The target is Cell Wall Hydrolase from Rhodospirillales: MSTPILATAADLDIMARTLWAEARGEGIPGMMAVAHVICERRRRRRWYGKSVPGFDDHTIAAVCRKEWQFSCWNAGDPNLPKLLAVDLSDRHFRRAMLVACAVVNGEAGYGDITQGSDHYYAMNTPIPKWARGRQHVVAIGRHLFFNDIP

The starting binder is a nanobody, numbered sequentially along its chain: QVQLQESGGGLVQAGSSLRLACAATGSLSSIDYVGWYRQAPGKQRGMVAIITTDGDALYADSVKGRFTISRDNAKNTVYLQMNSLKPEDTATYYCHALKFTYRGGVLSKTDYWGQGTQVTVSS

Predicted starting complex, target first:
Amino acid sequence: MSTPILATAADLDIMARTLWAEARGEGIPGMMAVAHVICERRRRRRWYGKSVPGFDDHTIAAVCRKEWQFSCWNAGDPNLPKLLAVDLSDRHFRRAMLVACAVVNGEAGYGDITQGSDHYYAMNTPIPKWARGRQHVVAIGRHLFFNDIP
Amino acid sequence: QVQLQESGGGLVQAGSSLRLACAATGSLSSIDYVGWYRQAPGKQRGMVAIITTDGDALYADSVKGRFTISRDNAKNTVYLQMNSLKPEDTATYYCHALKFTYRGGVLSKTDYWGQGTQVTVSS
């Protein structure tokens, strides 16, 4: 069971939008998996949430908005205008918000199903360079999760 | 506002079944999630099962295949069917409802809790 993470309302909003864009078709378990990767990156600190314009270092928001890490935030990504427009009338966004809050608060039953993963990629995309020659630790929905990527 | 009242708890033998009900006052249609949490003495309260207005359900690993959550919108009631009960299922079971809103652009969460119903499973 994970310990609660200090998070602002803005952290939760940005996290929920990231989960929505990355996993809205994956159900609660898929969103939980992505949420725990975000939290693991925050916990490890490294470059994951460092020097992100407009955000304090090593916050959940900084991790989500780190350039090149969650492509849904990149200019020109087809999900970007959608994730900026989505609101609580969308059932998948309500689901994303539930998961973000529960995972950040360390609620029992919303634990890390990724075995401490800090990387993942979608099965329907080309294998990333960092994943070549490595074994995923678990598959959840359409995503393959990897631990201890250098 | 929403008020929640649990029923159906009791003392049963291992292997038995129970059906918990959570009757709501106020509309559950405005609530994002309804579910069951449980807390045993000395333990953290934990999610058992949740269900959306669309019928999507999530279960804790410890109850998958044994418990089923369902929703009757006409009766404004959520049920937890608990089969193959084990002593480890002994706990106070709470009905929980959750609503998100934005107030002035800032995210807000509202939780509604029932008073709880005791389930005791003897070996």
């Amino acid at each position: 069971m994970s310990t609660p993470i200090l998070a602002t309302a803005a952290d939760l909003d940005i996290m929920a939008r990231t989960l929505w864009a990355e996993a809205r078709g994956e159900g609660i378990p898929g969103m939980m998996a992505v949420a725990h990767v975000i939290c693991e990156r925050r916990r490890r600190r490294r470059w994951y949430g460092k020097s992100v314009p407009g955000f304090d270092d090593h916050t959940i928001a900084a991790v989500c908005r780190k350039e090149w890490q969650f492509s849904c935030w990149n200019a020109g990504d087809p999900n970007l205008p959608k994730l900026l427009a989505v609101d609580l009338s969308d059932r998948h966004f309500r689901r994303a918000m539930l998961v973000a809050c529960a995972v950040v608060n360390g609620e029992a039953g919303y634990g890390d199903i990724t075995q401490g993963s800090d990387h993942y990629y979608a099965m329907n995309t080309p294998i990333p360079k960092w994943a070549r020659g490595r074994q995923h630790v678990v598959a959840i929905g359409r995503h393959l999760f990897f631990n201890d990527i250098p | 506002q929403v008020q929640l009242q649990e029923s159906g708890g009791g003392l049963v033998q291992a292997g038995s079944s129970l059906r918990l009900a959570c009757a709501a006052t106020g509309s559950l249609s405005s609530i994002d999630y309804v579910g069951w949490y449980r807390q045993a003495p000395g333990k953290q309260r934990g999610m058992v099962a949740i269900i959306t207005t669309d019928g999507d359900a999530l279960y804790a690993d410890s109850v998958k295949g044994r418990f089923t959550i369902s929703r009757d919108n006409a009766k404004n009631t959520v049920y937890l069917q608990m089969n193959s009960l084990k002593p480890e299922d002994t706990a106070t079971y709470y009905c929980h409802a959750l609503k998100f809103t934005y107030r002035g652009g800032v995210l807000s969460k509202t939780d509604y809790w029932g008073q709880g119903t005791q389930v005791t499973v003897s070996s």

All structures and mutation effects described here come from computation rather than measurement.

Would you class the D56Y variant as enhancing, reducing or neutral for predicted affinity? Enhancing. In the binder's CDR2, D56 forms salt bridges with target R91 and R95. Tyrosine gives these up to lie against target I28 and R95, while binder D54 gains packing against R91. A ring resting on isoleucine and on an arginine side chain seems to be worth more here than the charge. This variant becomes the reference.

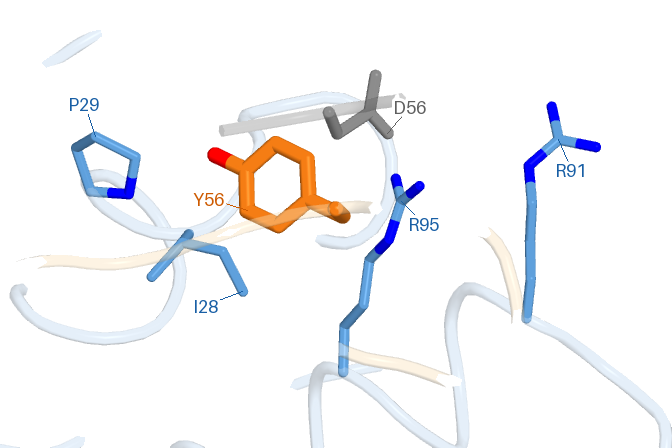
D56Y near target I28, P29, R91 and R95, with the old side chain gray, the new one orange and target residues blue. These views use one predicted model apiece and draw its polar contacts as dashes; some don't hold up in repeat predictions, and the text doesn't count them.

Is modelled binding tighter or looser after Y33W? Much looser. Y33, in the binder's CDR1, hydrogen-bonds to the backbone of target R94 and rests against target R94 and L98. Tryptophan is bulkier and lacks the hydroxyl, and with it the binder cannot be placed reliably, so there are no new contacts to inspect. Y33 stays.

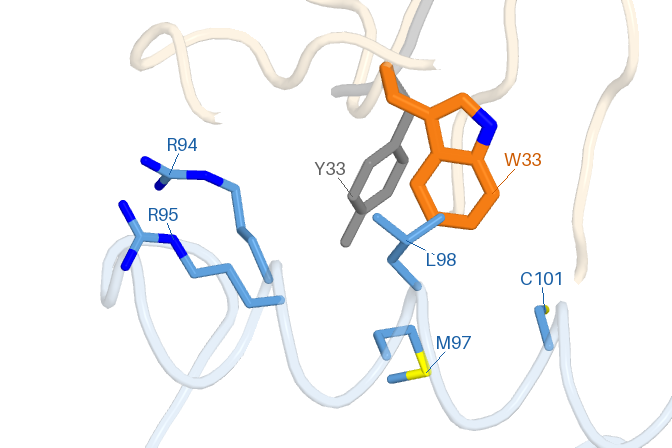
Y33W beside target R94, R95, M97, L98 and C101.

Up, down or flat: predicted binding after Y33M? Sharply down. Methionine could offer target L98 a flexible, greasy partner, but it supplies neither tyrosine's ring nor its hydrogen bond to the target backbone. No dependable complex emerges, which suggests that hydrophobicity alone is not enough at binder position 33. The reference is unchanged.

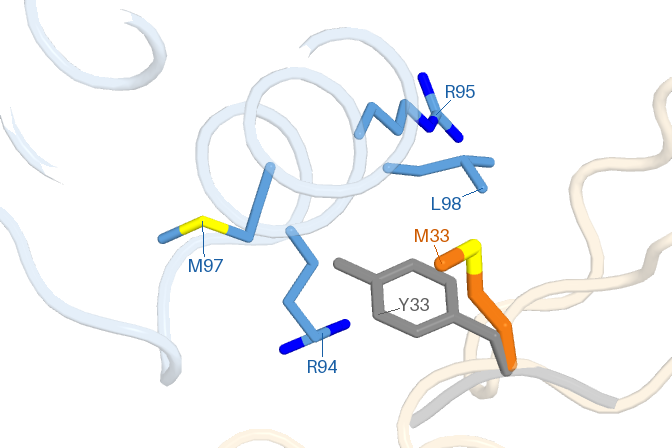
Y33M beside target R94, R95, M97 and L98.

How would you rate Y33Q+F100W for expected affinity: positive, negative or null? Negative, most likely. Binder Q33 hydrogen-bonds to target Y110 in place of tyrosine's contacts with R94 and L98. In CDR3, binder F100 lies against target L88, M97 and C101, whereas the larger tryptophan meets I5, C101 and N105.

The binder shifts, gaining contacts that include a salt bridge from its K109 to target E107, but losing those of its M47, I50 and T53 with target Y110, L98 and R94, respectively. Neither mutation can be blamed alone, and neither is kept.

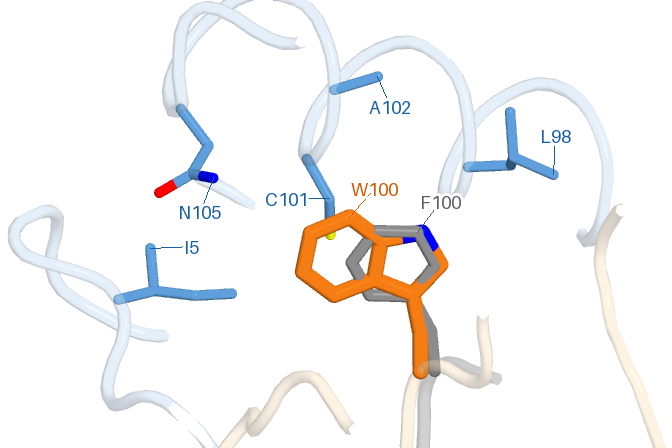
F100W among target I5, L98, C101, A102 and N105.

Does D32E leave the binder's predicted affinity intact? Yes, it is about the same. D32 in the binder's CDR1 only grazes target R94, while the longer glutamate packs against both L88 and R94. As the binder moves, its M47 gains contacts with target E107 and its L58 with target L98, but its D54 and K109 stop packing against target R91 and C101. The gains and losses may simply cancel, and the reference keeps D32.

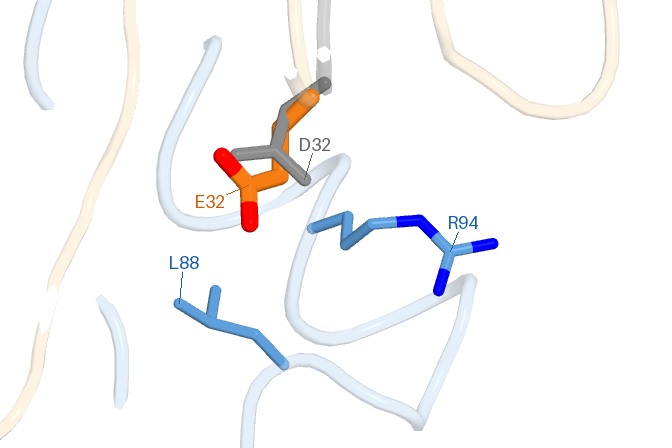
D32E next to target L88 and R94.

Is the Y102W variant predicted to be affinity-enhancing, affinity-reducing or neutral? Strongly reducing. Y102 in the binder's CDR3 touches target D13 and L88 and hydrogen-bonds to D13. Tryptophan leaves the binding geometry uncertain. A hydroxyl suits a carboxylate partner, and the larger indole probably cannot put its own donor in the same place. Y102 is retained.

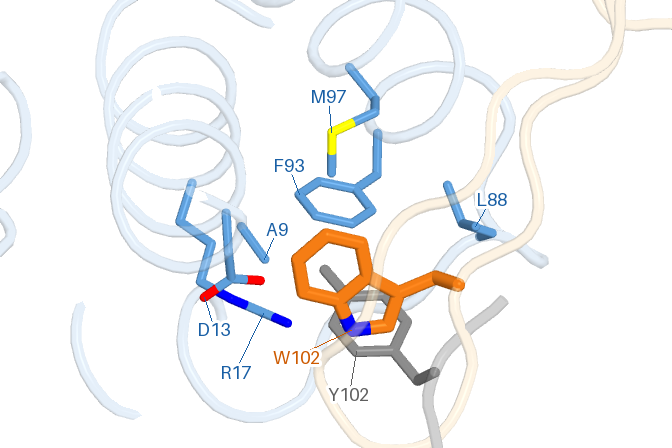
Y102W with nearby target residues including D13, R17 and L88.

Should we expect tighter or looser binding after Y33W+Y56G? Far looser, by prediction. Glycine strips away the binder ring that covers target I28 and R95, while tryptophan replaces the tyrosine facing target R94 and L98. No trustworthy arrangement results. Since Y33W is already very damaging alone, the cost of glycine cannot be read from this pair. Both are dropped.

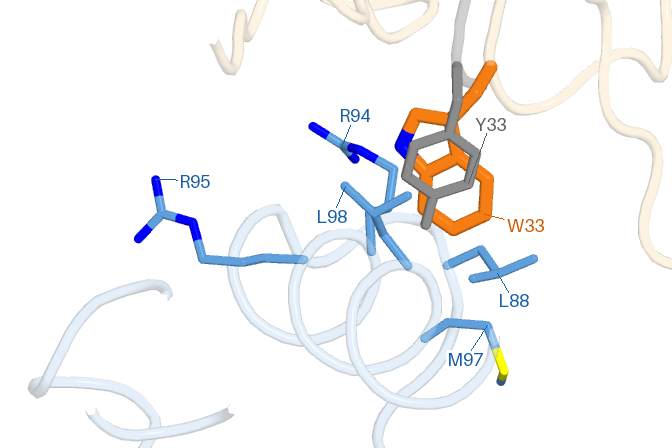
Y33W near target L88, R94, R95, M97 and L98.

Does computed binding go up, down or stay flat after L58I+L107R? Down. In the reference, binder L58 in CDR2 contacts target I28 and Y110, and binder L107 in CDR3 contacts target L12 and M97. The variant docks differently, with I58 on target M97. Its R107 forms a salt bridge with target D13 but also presses against the like-charged R17. Lost hydrophobic packing and repulsion may outweigh the new bridge, though the two mutations' shares are unknown. Both leucines stay.

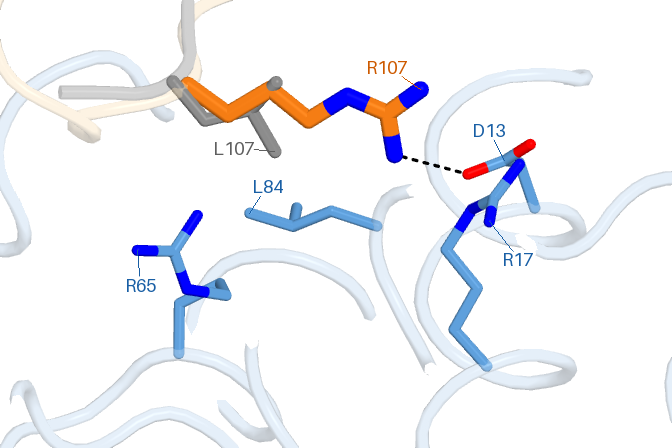
L107R among target D13, R17, R65 and L84.

Is Y33F positive, negative or null for predicted affinity? Strongly negative, most likely. Phenylalanine keeps the binder's ring and removes only the hydroxyl, yet the nanobody no longer settles into a clear position. In this reference, the hydrogen bond to the backbone of target R94 appears to matter. The mutation is not taken up.

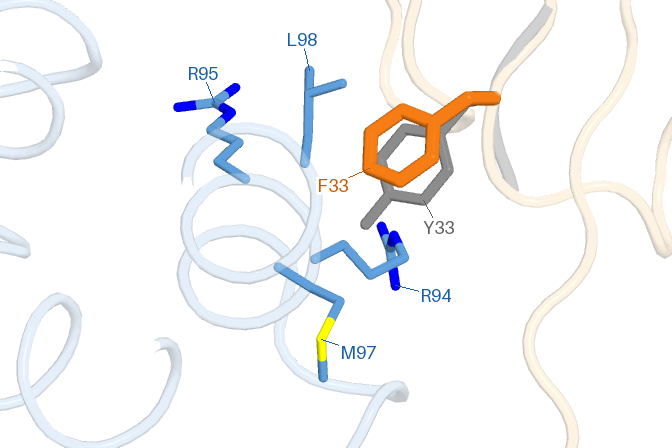
Y33F beside target R94, R95, M97 and L98.

Does modelled affinity survive L58V intact? No, it drops steeply. Binder L58 reaches target I28 and Y110, while the valine variant has no reliable placement. Valine is also hydrophobic, but it is shorter and branches next to the backbone, so it may fall short of that patch. L58 remains.

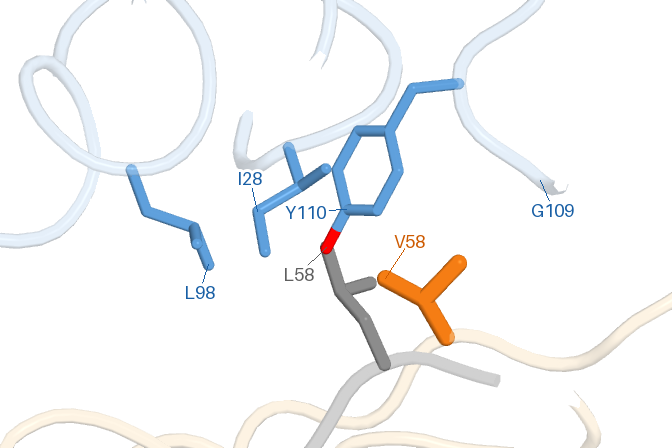
L58V near target I28, L98, G109 and Y110.

Where does Y33L belong for predicted affinity: enhancing, reducing or neutral? Reducing, by a wide margin. Leucine might suit target L98, but it cannot copy the flat face or the hydrogen bond that binder Y33 presents to target R94. As with methionine, the complex is left unresolved, and an aliphatic side chain looks like a poor substitute. The reference stands.

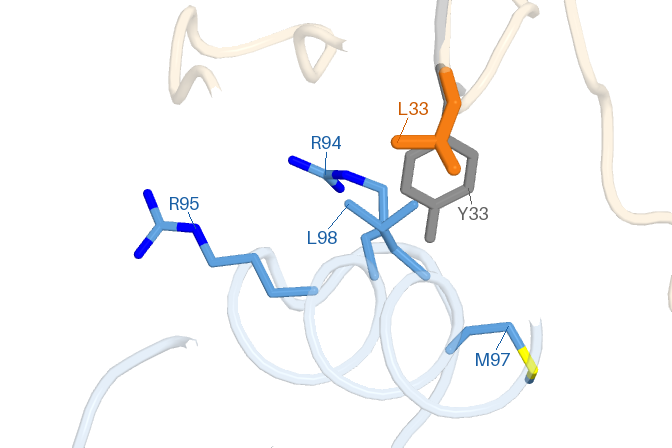
Y33L beside target R94, R95, M97 and L98.

Tighter or looser predicted binding after T52Y+T53E? Much looser. In the binder's CDR2, T52 just brushes target R95, and T53 hydrogen-bonds to target R94. A ring and an acid are plausible partners for arginines, but this variant yields no credible docking. Crowding or loss of the hydrogen bond could be responsible, and the pair does not tell us which. Neither is carried forward.

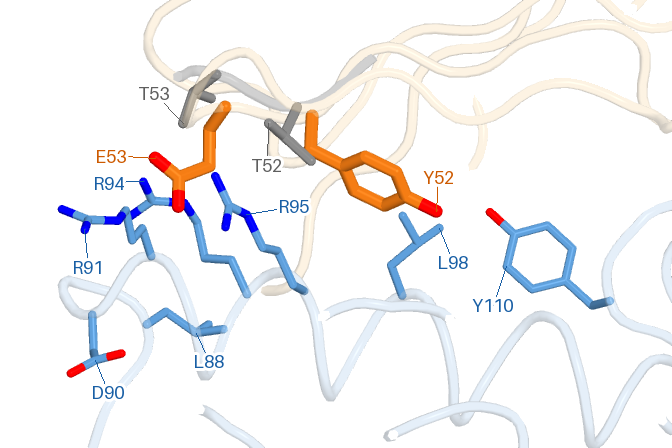
T52Y+T53E with nearby target residues including R91, R94 and R95.

Up, down or flat: modelled binding after T53S+L98R? Up. Serine preserves the hydrogen bond from binder position 53 to target R94. The binder's own L98, in CDR3, has no consistent partner, whereas arginine there forms a salt bridge with target E107. That bridge is a plausible source of the gain, although neither mutation is tested alone. Meanwhile, binder Y33 loses both its hydrogen bond and its packing with target R94. This variant, which also carries D56Y, is the new reference.

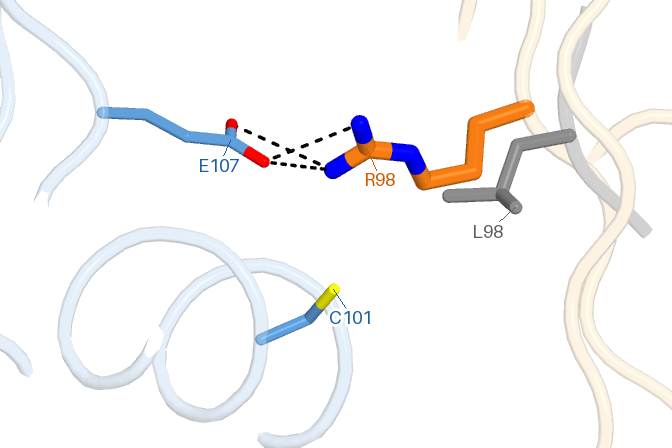
Binder mutation L98R near target C101 and E107.

On this reference, would you rate Y33F positive, negative or null for predicted affinity? Positive, most likely. Binder Y33 now touches only target L98, while phenylalanine packs against R94, R95 and L98. Binder D32 gains a salt bridge with target R94 and binder R98 meets target L98, although binder I50 loses its contact with that leucine and S53 loses its hydrogen bond.

The same mutation was very harmful earlier. A reasonable reading is that once the hydroxyl no longer bonds to the target backbone, removing it lets the ring sit better. F33 joins the reference.

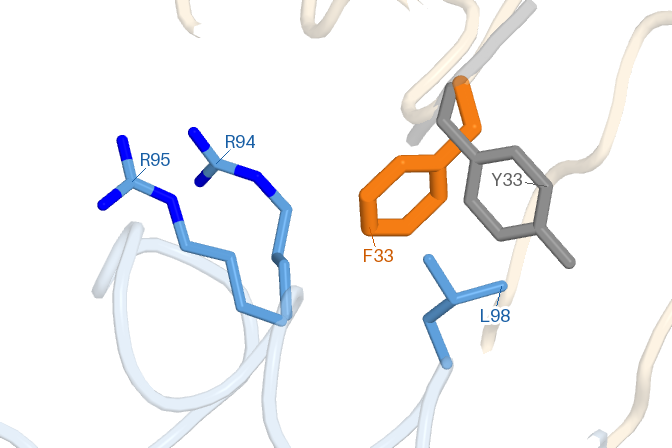
Y33F against target R94, R95 and L98.

Does Y56D+F100Y leave expected affinity intact? No, it falls a long way. Binder position 56 returns to aspartate, giving up the ring on target I28 and R95. Binder F100, which lies among target L88, M97, L98 and C101, acquires a polar hydroxyl. Either change could hurt, and the modelled complex is too uncertain to separate them. Both are discarded.

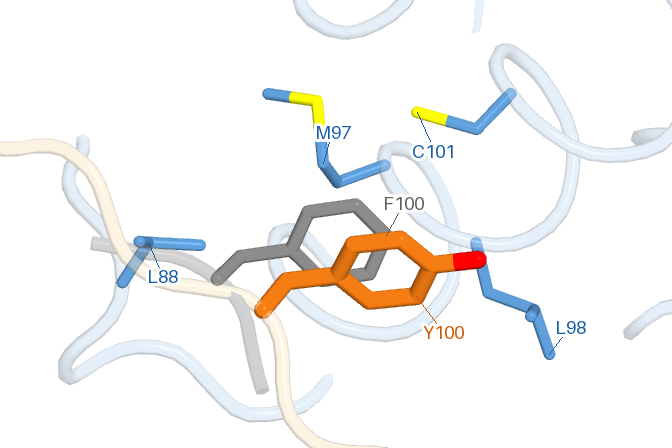
F100Y among target L88, M97, L98 and C101.

Taken alone, is F100Y enhancing, reducing or neutral for computed affinity? Greatly reducing. Even with Y56 in place, the binder finds no convincing fit, so the added hydroxyl is enough to do the damage. The target side chains around binder F100 are nonpolar and probably offer it neither room nor a good hydrogen-bond partner. F100 is kept.

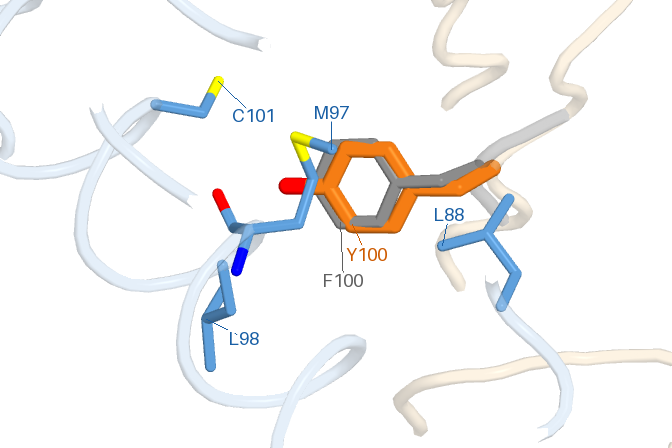
The single mutation F100Y with target L88, M97, L98 and C101.

Is binding predicted to be tighter or looser after D54Y? Far looser. D54 in the binder's CDR2 packs against target R91 and forms salt bridges with R91 and R95. Tyrosine removes that charge and adds bulk, and no well-defined complex remains. The exchange that helps at position 56 thus hurts two residues away, perhaps because these arginines still need an acidic partner. D54 stays.

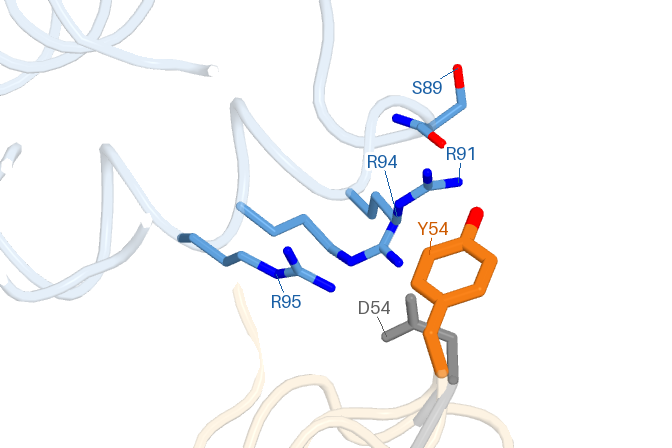
D54Y near target S89, R91, R94 and R95.

The best design overall carries Y33F+T53S+D56Y+L98R. It is predicted to bind far better than the starting nanobody, with a confidently modelled interface.

Its sequence is: QVQLQESGGGLVQAGSSLRLACAATGSLSSIDFVGWYRQAPGKQRGMVAIITSDGYALYADSVKGRFTISRDNAKNTVYLQMNSLKPEDTATYYCHARKFTYRGGVLSKTDYWGQGTQVTVSS

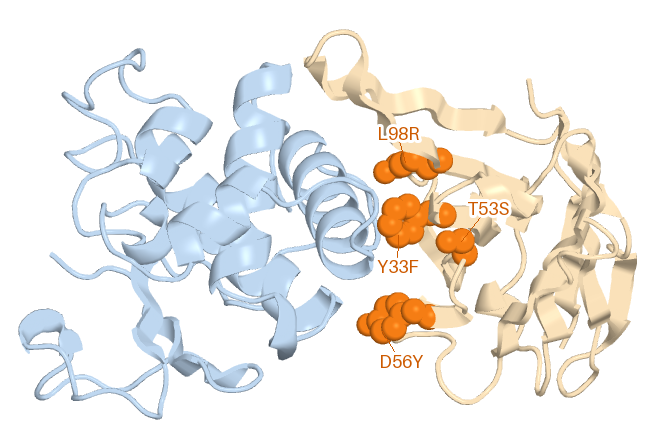
The whole final complex, with the target pale blue, the binder pale orange and the side chains that differ from the start as orange spheres.

The predictions favor a binder that covers this target's hydrophobic surface with closely fitted side chains. That means phenylalanine at binder position 100 against target L88, M97, L98 and C101, tyrosine at 56 against target I28 and R95, and leucine at 58 against target I28. Binder L107 adds packing on target L12 and M97. Binder position 33 does best with a six-membered aromatic ring by target R94 and L98: tyrosine while it hydrogen-bonds to the backbone, and phenylalanine once T53S+L98R is present.

Around that surface, the favored design matches the target's charged residues with polar partners. Binder D54 pairs with target R91 and R95, binder D32 with target R94, and binder R98 with target E107, while binder Y102 hydrogen-bonds to target D13. Position 32 also tolerates glutamate.

The predictions argue against tryptophan at binder positions 33 and 102, aliphatic residues at 33, a hydroxyl on the ring at 100, valine at 58 and tyrosine in place of the acid at 54. Larger residues at 52 and 53 and arginine at 107 are suspect too, though they appear only in paired mutations. As position 33 shows, a mutation that fares badly on one reference can be worth another try once its surroundings change.